Reading an antibody interface with a Knr4/Smi1-like protein

A histidine on a helix stands out in a site rich in aspartate and glutamate. It belongs to our target, a Knr4/Smi1-like domain-containing protein from Acetivibrio. All structures and binding effects here come from computation, not measurement.

Target sequence: MDYKEQILKLIQDYGEEDDFTGVSNSANILKVEEMLGLKLPKSYKWFIENYGHGGINGVEVYGISKADIPSCVRHTNNYRQYGLPVELVVIENCDEWLYCIDTGKMVDDECPIVRWDKNSKSTFLSFNNFYEYLYNRFNDNID

Starting antibody Fv: VH: QVQLQESGPGLVAPSQSLSITCTVSGFSISNAYVNWVRQPPGKGLEWLGMIMPRDRTSYNSALKSRLSISKDNSKSQVFLKMNSLHTDDTARYYCARGKGRRMKYWGQGTTLTVSS VL: DIVLTQSPASLSASVGETVTITCRASGNIDAELAWYQQKQGKSPQLLVYYSSNLKDGVPSRFSGSGSGTQYSLKINSLQPEDFGSYYCQHYYTLPYTFGGGTKLEIK

Predicted complex (target, then binder):
Amino acid sequence: MDYKEQILKLIQDYGEEDDFTGVSNSANILKVEEMLGLKLPKSYKWFIENYGHGGINGVEVYGISKADIPSCVRHTNNYRQYGLPVELVVIENCDEWLYCIDTGKMVDDECPIVRWDKNSKSTFLSFNNFYEYLYNRFNDNID
Amino acid sequence: QVQLQESGPGLVAPSQSLSITCTVSGFSISNAYVNWVRQPPGKGLEWLGMIMPRDRTSYNSALKSRLSISKDNSKSQVFLKMNSLHTDDTARYYCARGKGRRMKYWGQGTTLTVSS
Amino acid sequence: DIVLTQSPASLSASVGETVTITCRASGNIDAELAWYQQKQGKSPQLLVYYSSNLKDGVPSRFSGSGSGTQYSLKINSLQPEDFGSYYCQHYYTLPYTFGGGTKLEIK
């Protein structure tokens, strides 16, 4: 089953005009990688290019917003000060934990998604890649 | 169309308990963020608490001992309960659906008056 | 808990003027701040999220900015429909809190 096609259908069916900040160019993504000191998976770069920052159904995924510092960079740098492993990129704040891309485990330009608990500072594998993560997050809030 | 509507008792005596119902349509509350906010007459907004995905709740620190938020998914209803009412609890009470952790959709609010 | 301090508490301005409302957080909120407009007798309406992103349909004369603990909402060329109350709210960490509000009145 193609998660990317399912994500696109969820956005078409349930998305609203203010759900995403909008398209970003490849140069801005290269700047994000430079600022993080990390290579990003192809699926997450696709998300940033097409949607910037945001989500549907109460989900907010970091990326490039209209703020002067990209949101994924801002939050990653903030939590690095509190013990976030340097290979993790913060993509969603769930209040008690963060969803993060584990760039230290990149295979075929894709990375697993982990949960990092803000209090215990423990890391747990949650999804095999960004498309699986995004589909499940967007779909969970429909039913 | 996402809609929220609050309903409550209108007038309650001090020391009694309040229960306000938020009835929703146009979205499922099973995994939604639903907030409660109040506004005393002529004053600002005060966040009371919310119910989050997986039935987690959080409350205003000053009011935590008196507040309870719950829901009934089959009725599409979220409930605010507040115990030990004071006249200072007189306010308009709103429920609001979060778009993430920010409140995009608001009900019209319902007024509670706490008076002897 | 993070306390949001808005200033000014009230403001009088004429149509066509530009105004700035500020919101100071007692701790870092990493741009996770929203602005709401409330017209008299109405429910609050979301204007801005994540510090600077306008909700769709909000006029471009509104702009949000800031980082860390200091945030602002700017309204260029005020229109009659802009008068009312404005609130900042953070959603960085629990519990969430609102600022005290700014009442914008016609001069």

H: and L: mark the antibody's heavy and light chains, each numbered sequentially. Unprefixed residues, such as that histidine, H75, are the target's. Each round modifies the current lead, initially the starting antibody.

Q: H:S30 grazes D143, H:N31 rests on N141, L:A31 rests on R74, and framework L:Y49 hydrogen-bonds to the D18 backbone. Does H:S30D/H:N31H/L:A31V/L:Y49F improve or worsen predicted binding?

A: It worsens it greatly. The histidine bonds to the D140 backbone and valine still meets R74, but the aspartate finds no steady partner and phenylalanine cannot make the D18 bond. H:R101 also loses its salt bridge to E60. No single substitution can be blamed.

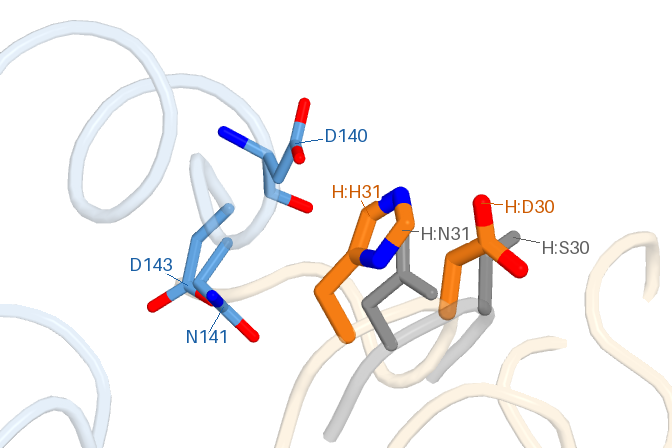
H:N31H and H:S30D near D140, N141 and D143, with old side chains gray, new ones orange and target residues blue. Each close-up shows one of several predicted models, with close polar atoms joined by dashes; the discussion ignores those that don't recur across predictions.

Q: H:R97, in CDR-H3, only brushes N57. Does H:R97L make the modelled association less stable?

A: Yes, much less stable, and no reliable pose emerges. So slight a contact does not explain this. The arginine may support the loop's shape or supply positive charge near an acidic surface.

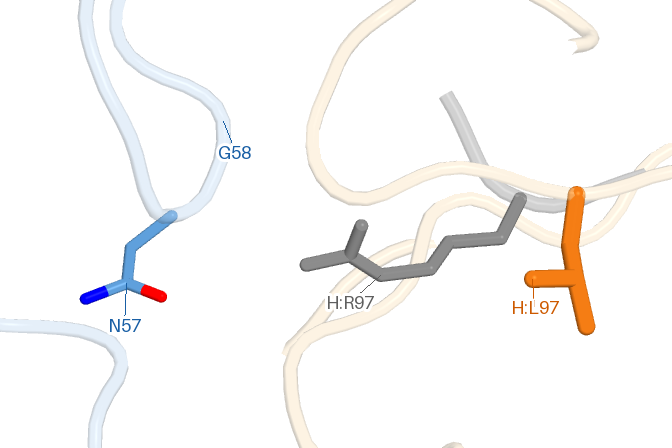
H:R97L beside N57 and G58.

Q: L:D30 lies against R74 and H75 and bonds to N78. L:N53 bonds to the K66 backbone, L:D56 sits by the like-charged E17 and D18, and L:Y92 bonds to N78 and, through its backbone, N93. Is L:D30N/L:N53A/L:D56E/L:Y92W predicted to outperform the current lead?

A: No, it underperforms badly. Tryptophan settles against H75 and Y79, but the hydrogen bonds to N78 from these positions disappear, alanine loses hold of K66, and glutamate still faces E17. Those losses may together outweigh the new packing.

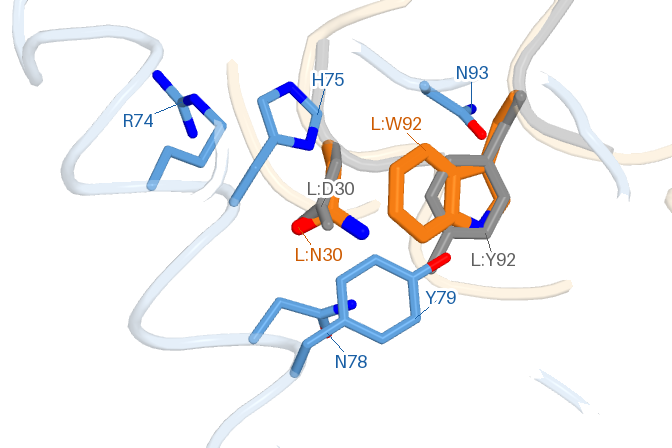
L:Y92W and L:D30N with R74, H75, N78, Y79 and N93.

Q: L:N53, in CDR-L2, lies against K66 and bonds to its backbone. With L:N53V, would you expect a stronger or weaker binder?

A: Stronger, by prediction, and it becomes the current lead. Valine gives up the bond but keeps the packing, perhaps because it suits the nonpolar stem of the lysine. Across the interface, H:S30 and H:R54 gain bonds to D143, and H:N31 to N57, so a shifted pose may contribute.

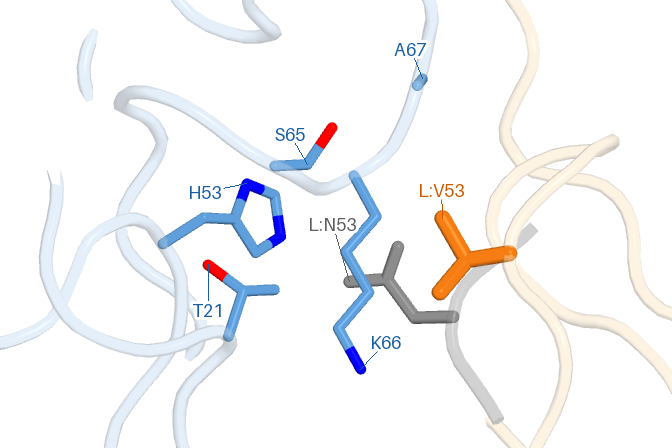
L:N53V near S65, K66 and A67.

Q: H:Y33, in CDR-H1, rests on G58. Is H:Y33E predicted to bind better, worse or the same?

A: Far worse. Glutamate hardly reaches G58, while H:R101 loses its bridge to E60 and H:K99 its bond to the E17 backbone. In this background, the substitution seems to unsettle CDR-H3 without compensation.

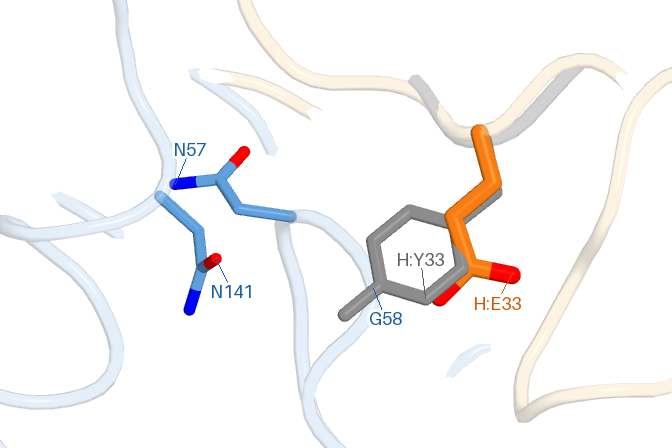
H:Y33E with N57, G58 and N141.

Q: H:R54, in CDR-H2, bonds to the backbones of D140 and I142, and its own backbone bonds to D143. Does H:R54K improve or worsen predicted binding?

A: Neither; it looks neutral, and the lead stands. Lysine drops the I142 bond, keeps the others and packs against D143. Either long, positive side chain appears adequate in this setting.

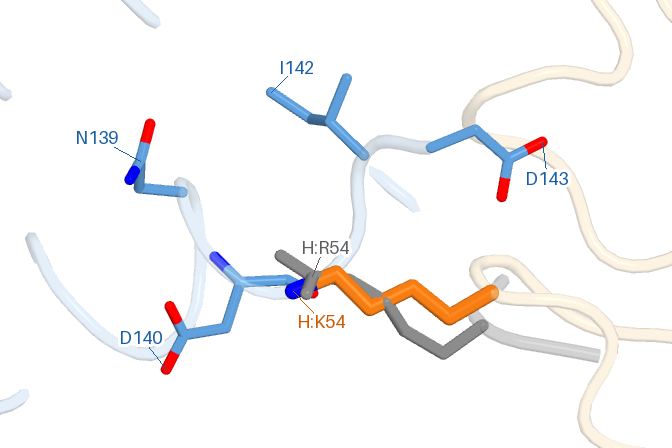
H:R54K beside D140, I142 and D143.

Q: H:R54 holds those same contacts. In CDR-L3, L:Y92 now bonds to Y79 as well as N93, L:T93 skims D95, and L:L94 leans on D95. Does H:R54K/L:Y92L/L:T93I/L:L94R make the modelled association less stable?

A: No, it becomes more stable, and all these substitutions carry forward. The new arginine forms a salt bridge and a backbone bond with D95, and isoleucine packs there too. Leucine and lysine keep the backbone bonds to N93 and D143, respectively. Since H:R54K alone is neutral, the gain probably involves CDR-L3, plausibly its charge pairing with D95, though no light-chain substitution here is isolated.

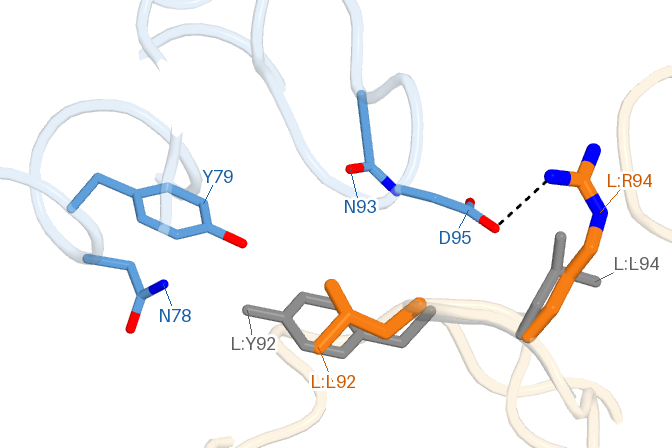
L:Y92L and L:L94R with N78, Y79, N93 and D95.

Q: H:N31, in CDR-H1, now bonds to N57 and packs against it and I142. Is H:N31Y predicted to outperform the current lead?

A: No, it underperforms. The ring reaches Y14 and still touches N57, but the hydrogen bond and the I142 contact go. Aromatic packing apparently does not repay them in this setting.

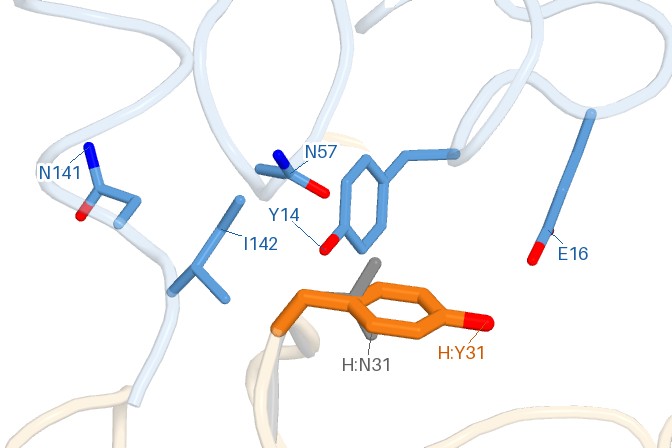
H:N31Y among Y14, N57 and I142.

Q: H:K54 bonds through its backbone to D143. Would you expect the reversal H:K54R to give a stronger or weaker binder?

A: Much weaker, in the prediction. Arginine bonds to the backbones of N139, D140 and I142, but the D143 bond goes, as do the H:S30 bond to D143 and the H:N31 contacts with N57 and I142. It may pull the heavy chain out of position. This exchange is neutral in the earlier lead, so its effect seems to depend on the surroundings.

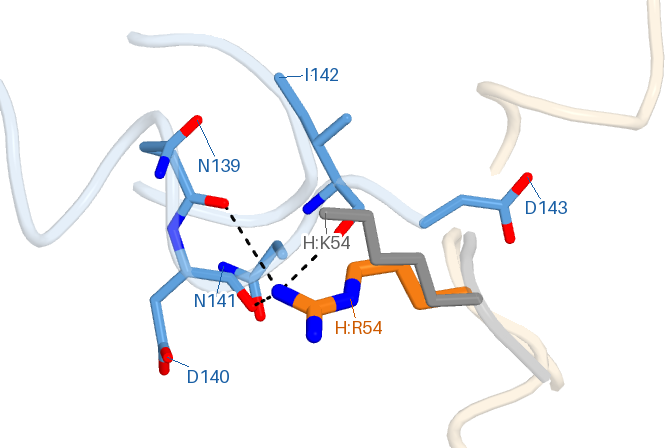
H:K54R near N139, D140, I142 and D143, with the old binder laid onto the new pose.

Q: H:N31 holds N57 and I142, and H:R56 bonds to N141. L:D56, near D18, forms a salt bridge with K66, and L:R94 forms one with D95. Is H:N31W/H:R56N/L:D56N/L:R94M predicted to bind better, worse or the same?

A: Far worse, with no trustworthy pose from which to read contacts. Removing the charges that pair with K66 and D95 could be responsible, as could the bulky tryptophan or the shortened H:R56.

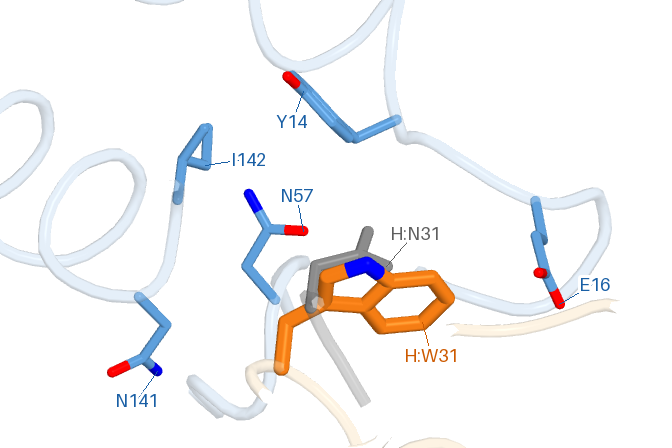
H:N31W near Y14, N57 and I142.

Q: In the current lead, H:Y33 rests on G58 and also bonds to N141. Does H:Y33E improve or worsen predicted binding this time?

A: It improves it, and is kept. Again glutamate hardly reaches G58 and H:R101 lets go of E60, but now that arginine gains a salt bridge to D95. The new partner may explain the opposite outcome, since the glutamate's own contacts do not.

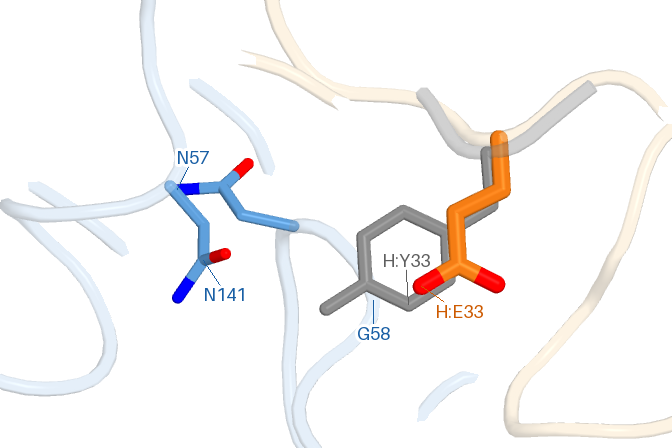
H:Y33E with N57, G58 and N141.

Q: H:N31 still holds N57 and I142. H:P53 rests on N141, H:D55 grazes D143, and H:G98 has no steady partner. Does H:N31Y/H:P53T/H:D55N/H:G98S make the modelled association less stable?

A: No, stability rises, giving a new lead. Tyrosine packs on Y14, threonine adds a bond to the N141 backbone, and L:E32 gains one to H75. Asparagine still only grazes D143 but removes a negative charge near it, while serine makes no lasting contact. H:N31Y alone hurts an earlier lead, so its companions or the changed background may account for the gain.

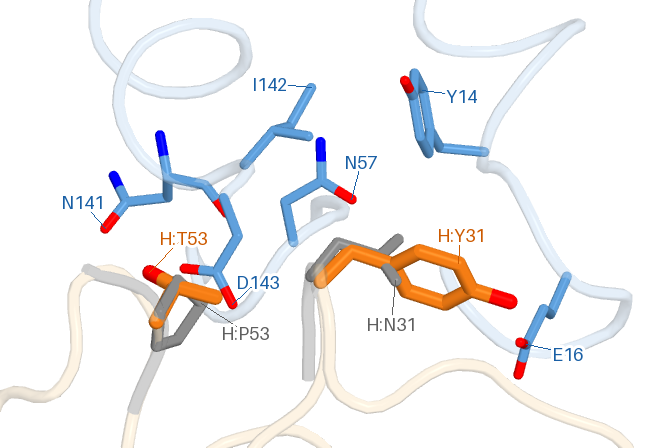
H:N31Y and H:P53T with Y14, N57, N141, I142 and D143.

Q: H:S30, in CDR-H1, packs on D143, and their backbones share a hydrogen bond. Is H:S30D predicted to outperform the current lead?

A: No, they perform alike, and serine stays. The backbone bond survives, which may be why a like charge beside D143 is tolerated.

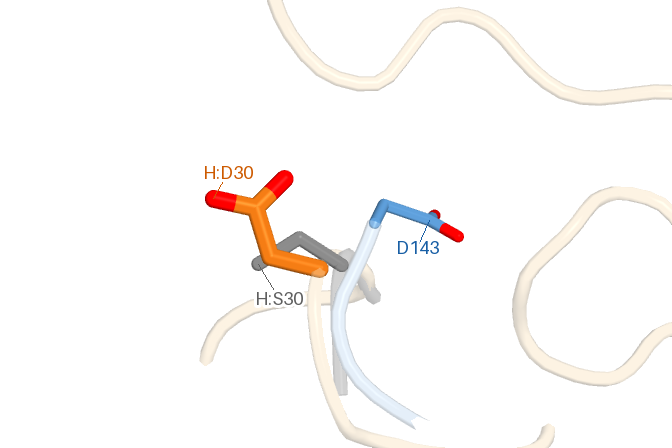
H:S30D beside D143.

Q: L:D30, in CDR-L1, packs against and bonds to H75 and N78. Would you expect L:D30N to give a stronger or weaker binder?

A: Neither; predicted binding is comparable, and aspartate stays. Asparagine keeps only the packing on N78, suggesting that these hydrogen bonds are dispensable here.

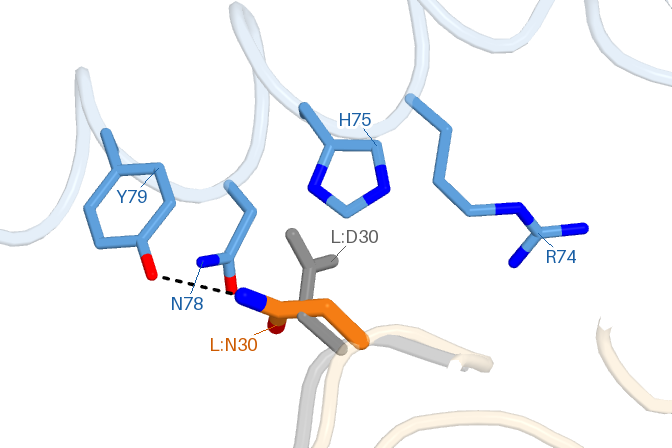
L:D30N with R74, H75, N78 and Y79.

The best design is the lead from round twelve, carrying H:N31Y/H:Y33E/H:P53T/H:R54K/H:D55N/H:G98S and L:N53V/L:Y92L/L:T93I/L:L94R. It is predicted to bind far better than the start, with a confidently modelled interface.

Final antibody: VH: QVQLQESGPGLVAPSQSLSITCTVSGFSISYAEVNWVRQPPGKGLEWLGMIMTKNRTSYNSALKSRLSISKDNSKSQVFLKMNSLHTDDTARYYCARSKGRRMKYWGQGTTLTVSS VL: DIVLTQSPASLSASVGETVTITCRASGNIDAELAWYQQKQGKSPQLLVYYSSVLKDGVPSRFSGSGSGTQYSLKINSLQPEDFGSYYCQHYLIRPYTFGGGTKLEIK

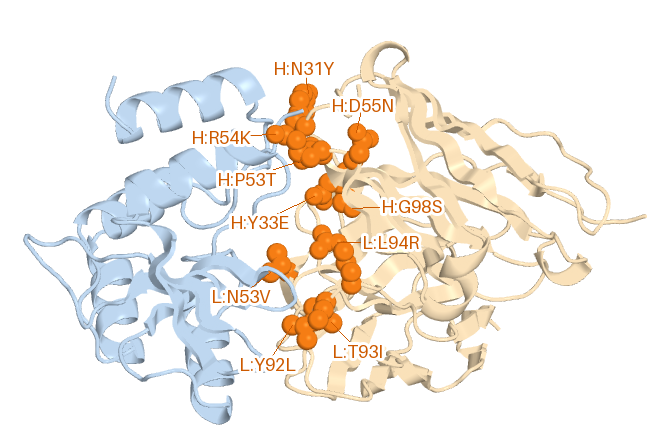
The final complex, with the target pale blue, the binder pale orange and side chains that differ from the start as orange spheres.

The predictions favor positive side chains facing this target's acidic loops. In the final model, H:R97 and H:K99 pair with E16, H:K99 also with D19, H:K104 with D18, H:R102 with E60, and both H:R101 and L:R94 with D95. At K66, they favor the compact, nonpolar L:V53, with L:D56 supplying an opposite charge. The helix around H75 is held by the ring of L:Y50 and the polar L:N28, L:D30 and L:E32, though L:D30 need not be charged. The target's tail takes hydrogen bonds, from H:T53 and H:R56 at N141 and from the H:S30 and H:K54 backbones at D143, which also pairs with framework H:K71.

The predictions argue against replacing H:R97 with leucine, restoring arginine at H:54 once CDR-L3 is remodelled, or stripping several charged contacts while adding bulk. They support H:Y31 and H:E33 only in certain backgrounds, so neither should be assumed to help another design.